Client: The target is an unannotated protein from Arthrobacter sp. H5.

Target sequence: MGSNKPRNERVRKGPAKCRVCNKALVTAQERTLGHCHACPVDRDEHTFGALRQWRLELSRERQVPAYIICTDATLLAIAEQKPDSLDALASIPGIGPAKLTEFGEELLDVVRAQS

Starting minibinder: SPGRLSAEQRAFLEEIAESEPEARELLRRTERRGEAALAELYRVTKAAIDGKATKEQLAFIRRMMQ

Predicted structure:
Amino acid sequence: MGSNKPRNERVRKGPAKCRVCNKALVTAQERTLGHCHACPVDRDEHTFGALRQWRLELSRERQVPAYIICTDATLLAIAEQKPDSLDALASIPGIGPAKLTEFGEELLDVVRAQS
Amino acid sequence: SPGRLSAEQRAFLEEIAESEPEARELLRRTERRGEAALAELYRVTKAAIDGKATKEQLAFIRRMMQ
């Protein structure tokens, strides 16, 4: 109490807890995914591949590294959650209002095409 | 000061670089350009992640990749 430091490591990192095992999530990637790396989750690998291809094409057009478009963690989260609406997509860490406006329908189209 | 990267700003860039090899390389190249360039890298990367980077800011990224 009394220090600026959160009372445990979960609070200091602003941790989200793993939705599978409820342990605190430590890395940025795990916090974006909402689960520990080792915890089993259902992930649509075809959707993830399509999202990475979409990002590659866009990164080539804009001549910037792919992660500047979207990080892998964000794309993995989309492939795991398979959002079917802009509201659902907006709940994914890494998808802010600006990305939603610019890419939201494209991202939903990619996810829908793999269904 | 305006041309200095705070510890929090560096931690932001380092966290991305942990999982994105291109971010690690971009950070390394920009470090050679000095603290003012690193501060700009922070601002541009933050803006890009937030989806609001300008064309000039994306041009900065492209220059650092040279």

Consultant: Every structure and binding outcome here is a computed prediction, not a measurement.

Client: Classify the first trial, L26K+G51H in the binder: enhancing, neutral or detrimental for affinity?

Consultant: Detrimental, by prediction, so the start remains the baseline. Binder L26 only grazes target Y67, and loop residue G51 sits at the edge of target A98 and K99. The variant cannot be placed reliably on the target, so its contacts cannot tell us which mutation is responsible.

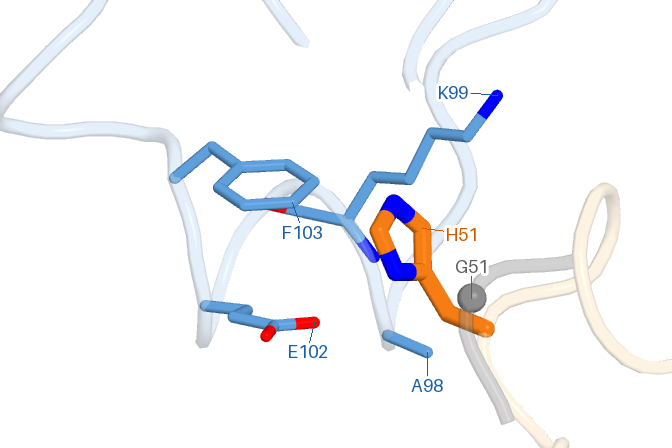
G51H laid onto the earlier pose near target A98, K99, E102 and F103, with the old residue gray, the new orange and the target's blue. These views use one predicted model apiece and draw its polar contacts as dashes; the text goes by what most predictions agree on, which may be fewer bonds.

Client: Might the I49E variant be expected to bind more poorly?

Consultant: No; it should bind better, and it becomes the baseline. Position 49, in binder helix 3, keeps its backbone hydrogen bond to target K99, and the glutamate also rests against target V11. Binder K52 gains contact with target A98. The longer side chain may help by reaching a surface that isoleucine misses.

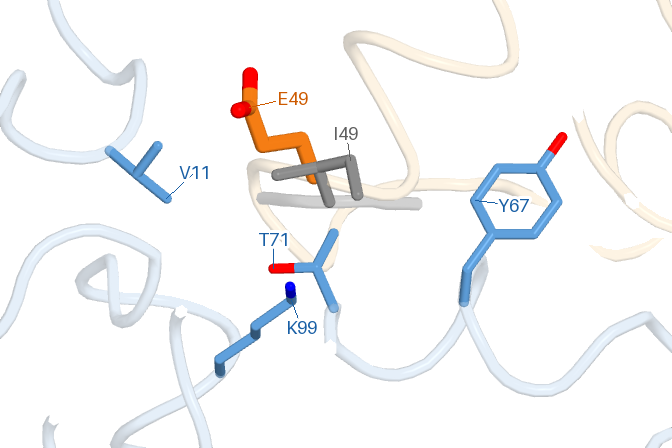
I49E with target V11, Y67, T71 and K99.

Client: Were the binder to carry E49D+R62K, how would it fare?

Consultant: Likely worse than the baseline, which stays. Binder D49 forms a salt bridge with target R12 but leaves V11. In helix 4, the lysine still meets target Q63 but lacks the arginine's hydrogen bond to the backbone of the target's own R62. Either loss might outweigh the new charge pair.

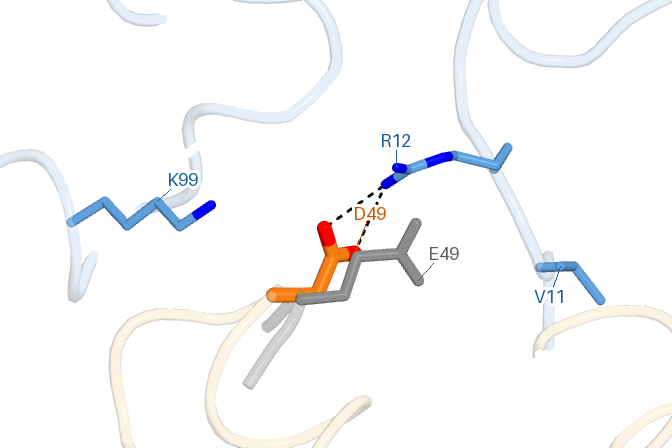
E49D with target V11, R12 and K99.

Client: Judge the A23M+E49N variant: does binding drop?

Consultant: Yes, predicted binding drops, and neither mutation is kept. In helix 2, methionine lies against target Y67 as alanine does, and binder L26 and T45 also engage that ring. However, binder N49 loses both the contact with target V11 and the hydrogen bond to K99, which may cost more than those additions supply.

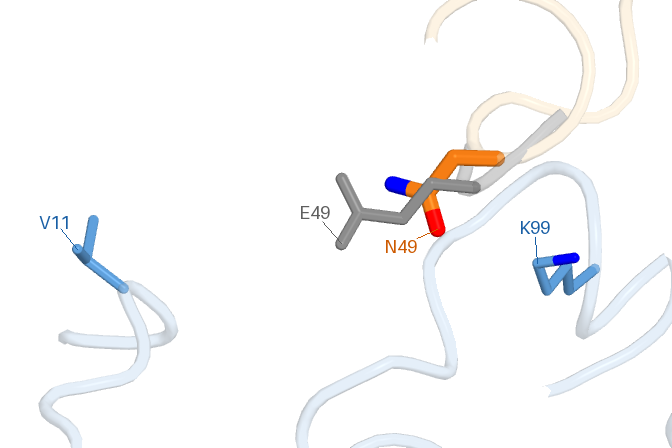
E49N with target V11 and K99.

Client: How would binding shift if the binder took on E22F+E49D?

Consultant: It would likely weaken greatly, so the baseline stands. Phenylalanine in helix 2 covers the same target residues as glutamate, P65 and Y67, so its ring finds no new partner. Binder D49 loses target V11 and only skims K99. Shortening position 49 may again hurt, though its share of the fall is unclear.

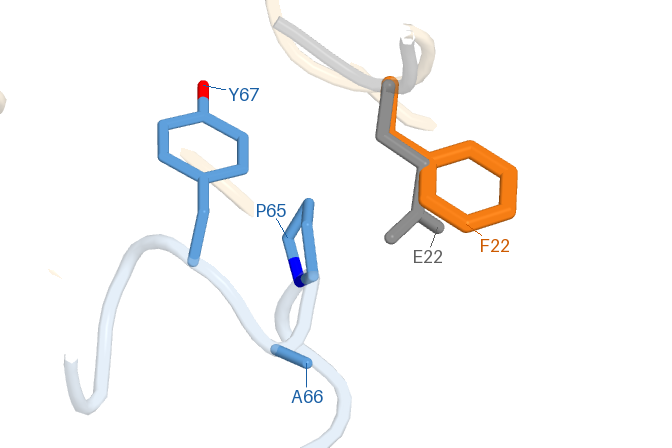
E22F with target P65, A66 and Y67.

Client: State how E8D+S19D alters the interaction.

Consultant: The modelled interaction is enhanced, and both mutations join I49E in the baseline. Binder S19, in the loop after helix 1, has no lasting partner, whereas aspartate hydrogen-bonds to the backbone of target Q29. Neighboring binder E18 settles against target T27. Position 8 makes no consistent contact either way, so the loop is the more visible explanation, although the mutations are not separated.

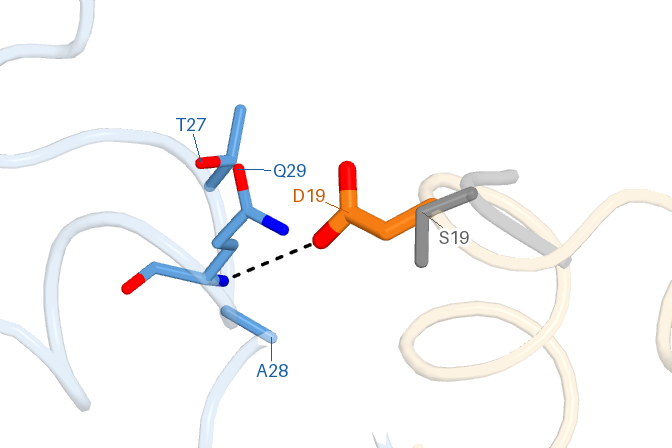
S19D with target T27, A28 and Q29.

Client: Is I16S+G51Y enhancing, neutral or detrimental?

Consultant: Strongly detrimental in the prediction, so it is discarded. Binder I16, in helix 1, leans on target Y67, while G51 lightly borders target A98, K99 and E102. No dependable bound arrangement emerges for the variant. Removing a hydrophobic contact and crowding the loop are both plausible causes.

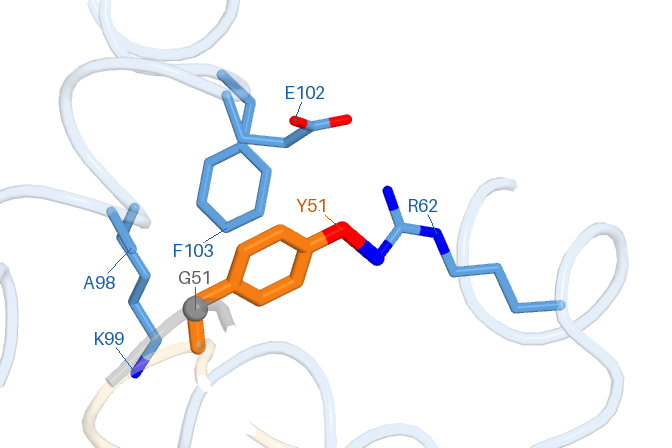
G51Y with target R62, A98, K99, E102 and F103.

Client: Might E20D+A23F bind more poorly?

Consultant: Yes, much poorer binding is expected, and the baseline is unchanged. Binder loop residue E20 lies along target Y67 and T71 and hydrogen-bonds to the backbone of D72; aspartate merely brushes Y67. Binder F23 still meets that tyrosine, but the binder shifts, and its I16 and E22 lose contact with the ring. Lost reach, added bulk or both could be responsible.

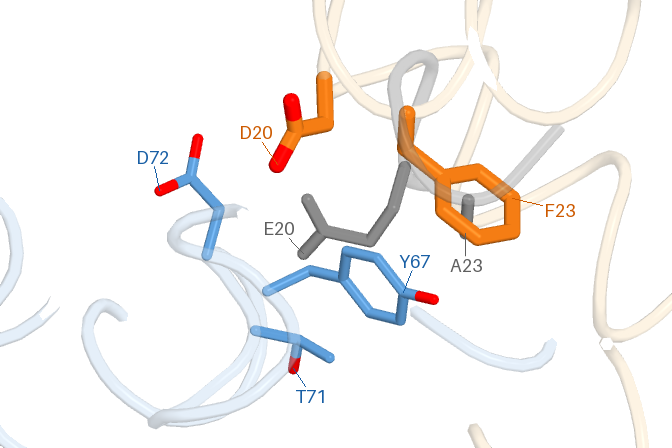
E20D+A23F with target Y67, T71 and D72.

Client: How would a binder carrying E15M+D19E fare against the baseline?

Consultant: Likely worse, so it is not kept. Binder position 15 trades a salt bridge with target R12 for nonpolar contact with A28. Binder E19 touches target Q29 without the backbone hydrogen bond that aspartate makes, and binder E18 leaves target T27. Simple packing seems a poor replacement for these polar links.

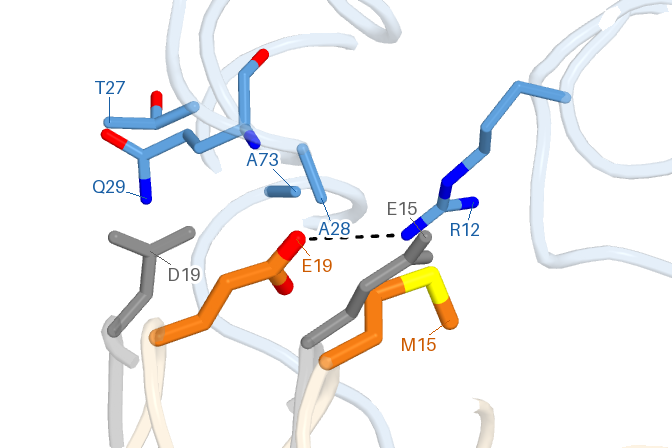
E15M+D19E with target R12, T27, A28 and Q29.

Client: Judge G51Y alone: does binding drop?

Consultant: Yes, computed binding drops steeply, and glycine stays. The tyrosine presses against target R62, E102 and F103, where glycine makes little or no contact, while binder E18 loses target T27. More contact need not mean a better fit. This loop may need glycine's small size or its unusual backbone freedom.

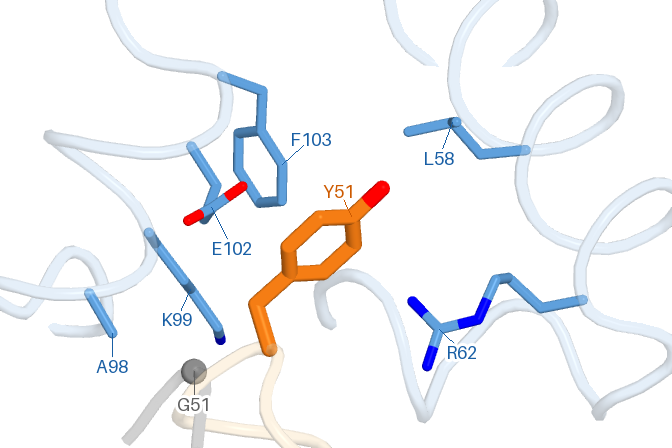
G51Y with target R62, A98, K99, E102 and F103.

Client: How would binding shift with D8S+I16N?

Consultant: It would likely weaken, so we keep the baseline. Binder S8 only grazes target N8. Binder N16 hydrogen-bonds to target R10 in place of isoleucine's packing against Y67. Binder E20 also loses target T71, and binder A48 loses target I68. The new polar contact may not make up for loosening the hydrophobic center.

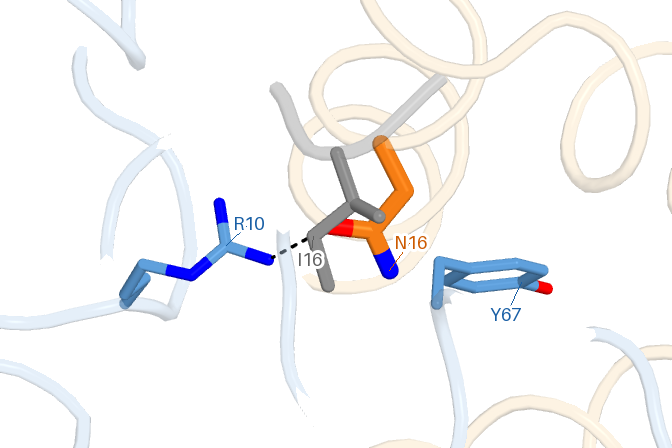
I16N with target R10 and Y67.

Client: State what P2S+E20D does to the interaction.

Consultant: It is predicted to be greatly diminished, and the pair is dropped. Binder position 2 has no stable partner before or after. Binder D20 gives up target T71 and the D72 backbone, hardly reaching A66 and Y67, and the binder again shifts. That points toward E20D, though a folding effect from losing proline is possible.

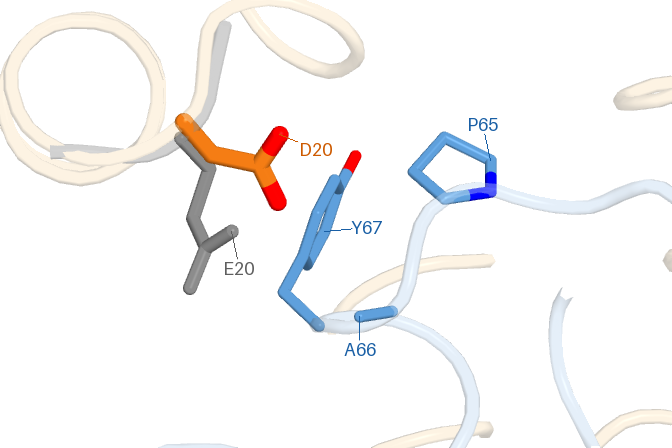
E20D, with the old binder laid onto the new pose, near target P65, A66 and Y67.

Client: How would you classify the effect of E18D+M65R on affinity?

Consultant: Detrimental, as modelled; the baseline holds. The shorter binder D18 no longer reaches target T27. In helix 4, arginine preserves methionine's contact with target P65 and adds a hydrogen bond to the Q63 backbone, but binder E20 loses target T71. The losses may outweigh that bond.

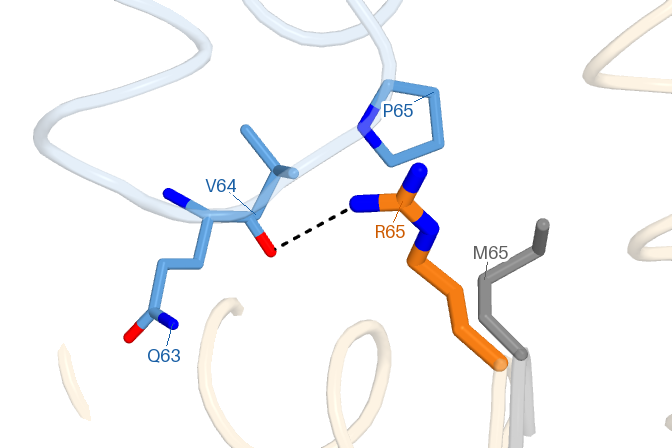
M65R with target Q63, V64 and P65.

Client: Might L26W be expected to bind more poorly?

Consultant: Yes, far poorer binding is expected, so leucine stays. From helix 2, it scarcely reaches target Y67, while tryptophan lies against both P65 and Y67. These contacts do not explain the fall. Perhaps the large ring fits badly beside a patch that other binder residues already cover.

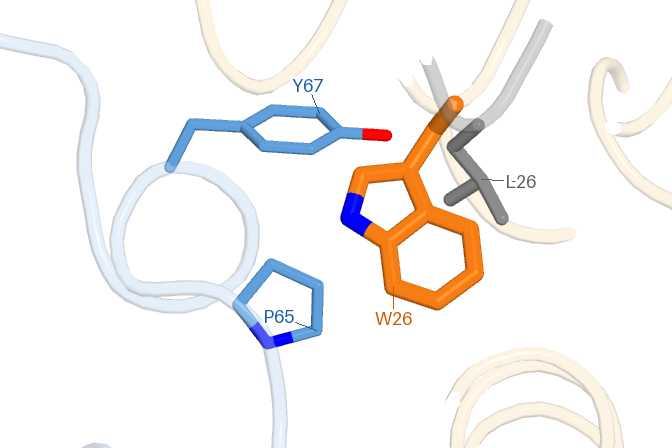
L26W with target P65 and Y67.

Client: Were the binder to carry E49Y+K52V, how would it fare?

Consultant: Likely better, and this becomes the baseline. Binder Y49 keeps the backbone hydrogen bond to target K99, spreads over V11, R12 and G94, and hydrogen-bonds to the R12 backbone. Binder V52, like the lysine, only skims target A98. Elsewhere, binder D8 gains a salt bridge with target R10, while binder D19 loses its bond to target Q29. Tyrosine's broad ring and polar tip plausibly suit this site, though valine may contribute.

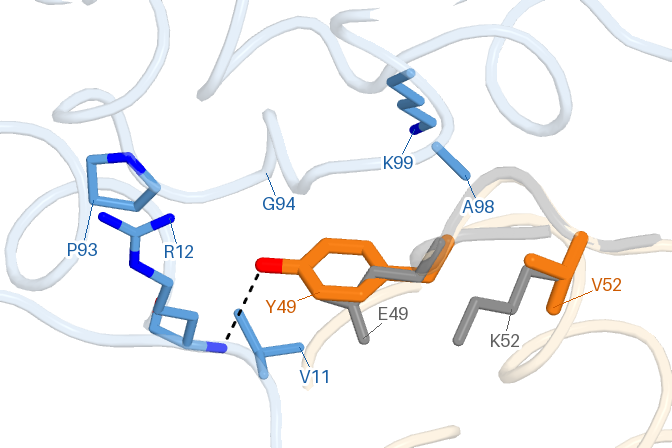
E49Y+K52V with target V11, R12, G94, A98 and K99.

Client: Judge E20D+Y49H: does binding drop?

Consultant: Yes, it drops sharply in the prediction, and neither is retained. Of tyrosine's partners, binder H49 keeps only target G94. Binder D20 loses its hold on target T71 and D72, the binder moves, and its D8 parts from target R10. Two attachment points suffer together, so the blame cannot be divided.

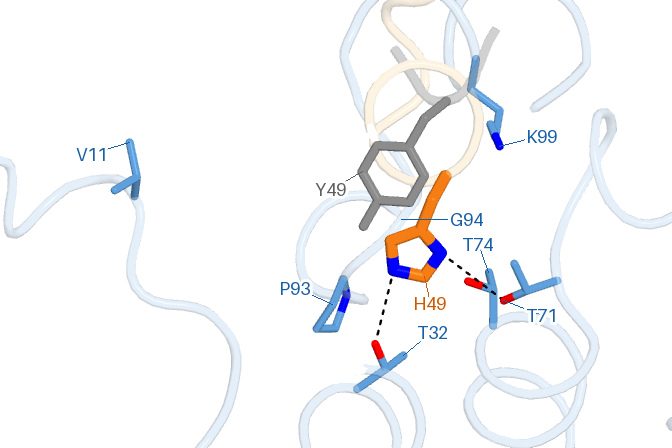
Y49H with target V11, P93, G94 and K99.

Client: How would binding shift if the binder took on A23I+A48F?

Consultant: It would likely weaken greatly, so both alanines stay. Binder I23 still meets target Y67, and F48 in helix 3 adds target V64 to the existing I68 contact. However, helix 1 loses packing against target E9 and R10. Larger side chains at these close contacts may disturb how the rest of the binder sits.

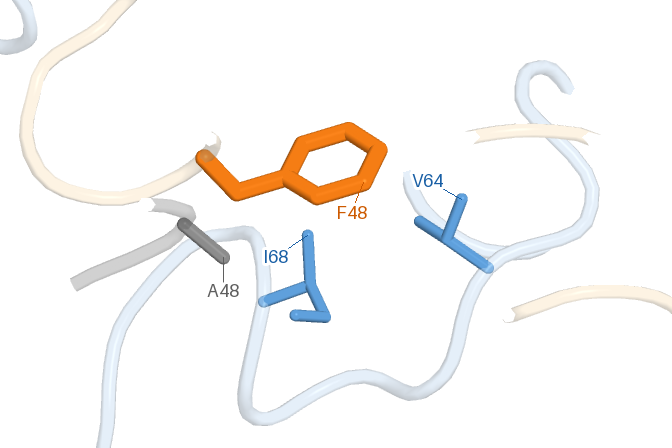
A48F with target V64 and I68.

Client: State how E20D alone alters the interaction.

Consultant: The predicted interaction is greatly diminished, so glutamate stays. Aspartate touches target Y67 and bonds to its backbone instead of that of D72. The binder shifts, and its D8 loses the salt bridge with target R10. The charge is the same, so this trial suggests that one methylene of reach matters, consistent with every pair containing E20D.

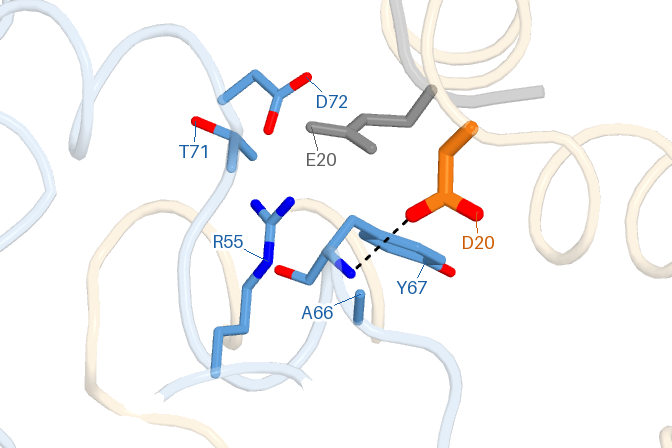
E20D with target A66, Y67, T71 and D72.

Client: Which design comes out best overall?

Consultant: The one carrying E8D+S19D+I49Y+K52V. It is predicted to bind far better than the start, with a confidently modelled interface.

Final sequence: SPGRLSADQRAFLEEIAEDEPEARELLRRTERRGEAALAELYRVTKAAYDGVATKEQLAFIRRMMQ

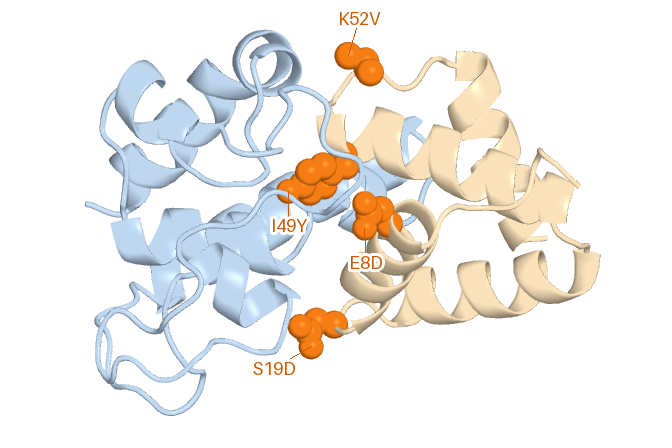
The whole final complex, with the target pale blue, the binder pale orange and side chains that differ from the start as orange spheres.

Client: What does this target want from a binder?

Consultant: The predictions favor a close fit around target V64, P65, Y67 and I68. Binder I16, E22 and A23 surround the tyrosine, A48 meets the isoleucine, and hydrophobic L58, I61 and M65 line the patch from helix 4.

Around that center, they favor side chains that reach the target's backbone. The clearest case is glutamate at binder position 20, which bonds to target D72 despite their like charges. Tyrosine at 49 links target V11, R12, G94 and K99, and arginine at 62 bonds to target R62 and Q63. Acidic binder D8 and E15 pair with target R10, the latter also with K13, while binder E18 and D19 meet target T27 to Q29.

The predictions argue against shortening binder E20, or placing large aromatics at G51 or L26, as single mutations show. Paired mutations suggest, less firmly, keeping position 16 hydrophobic and 23 and 48 small, and avoiding short polar residues at 49.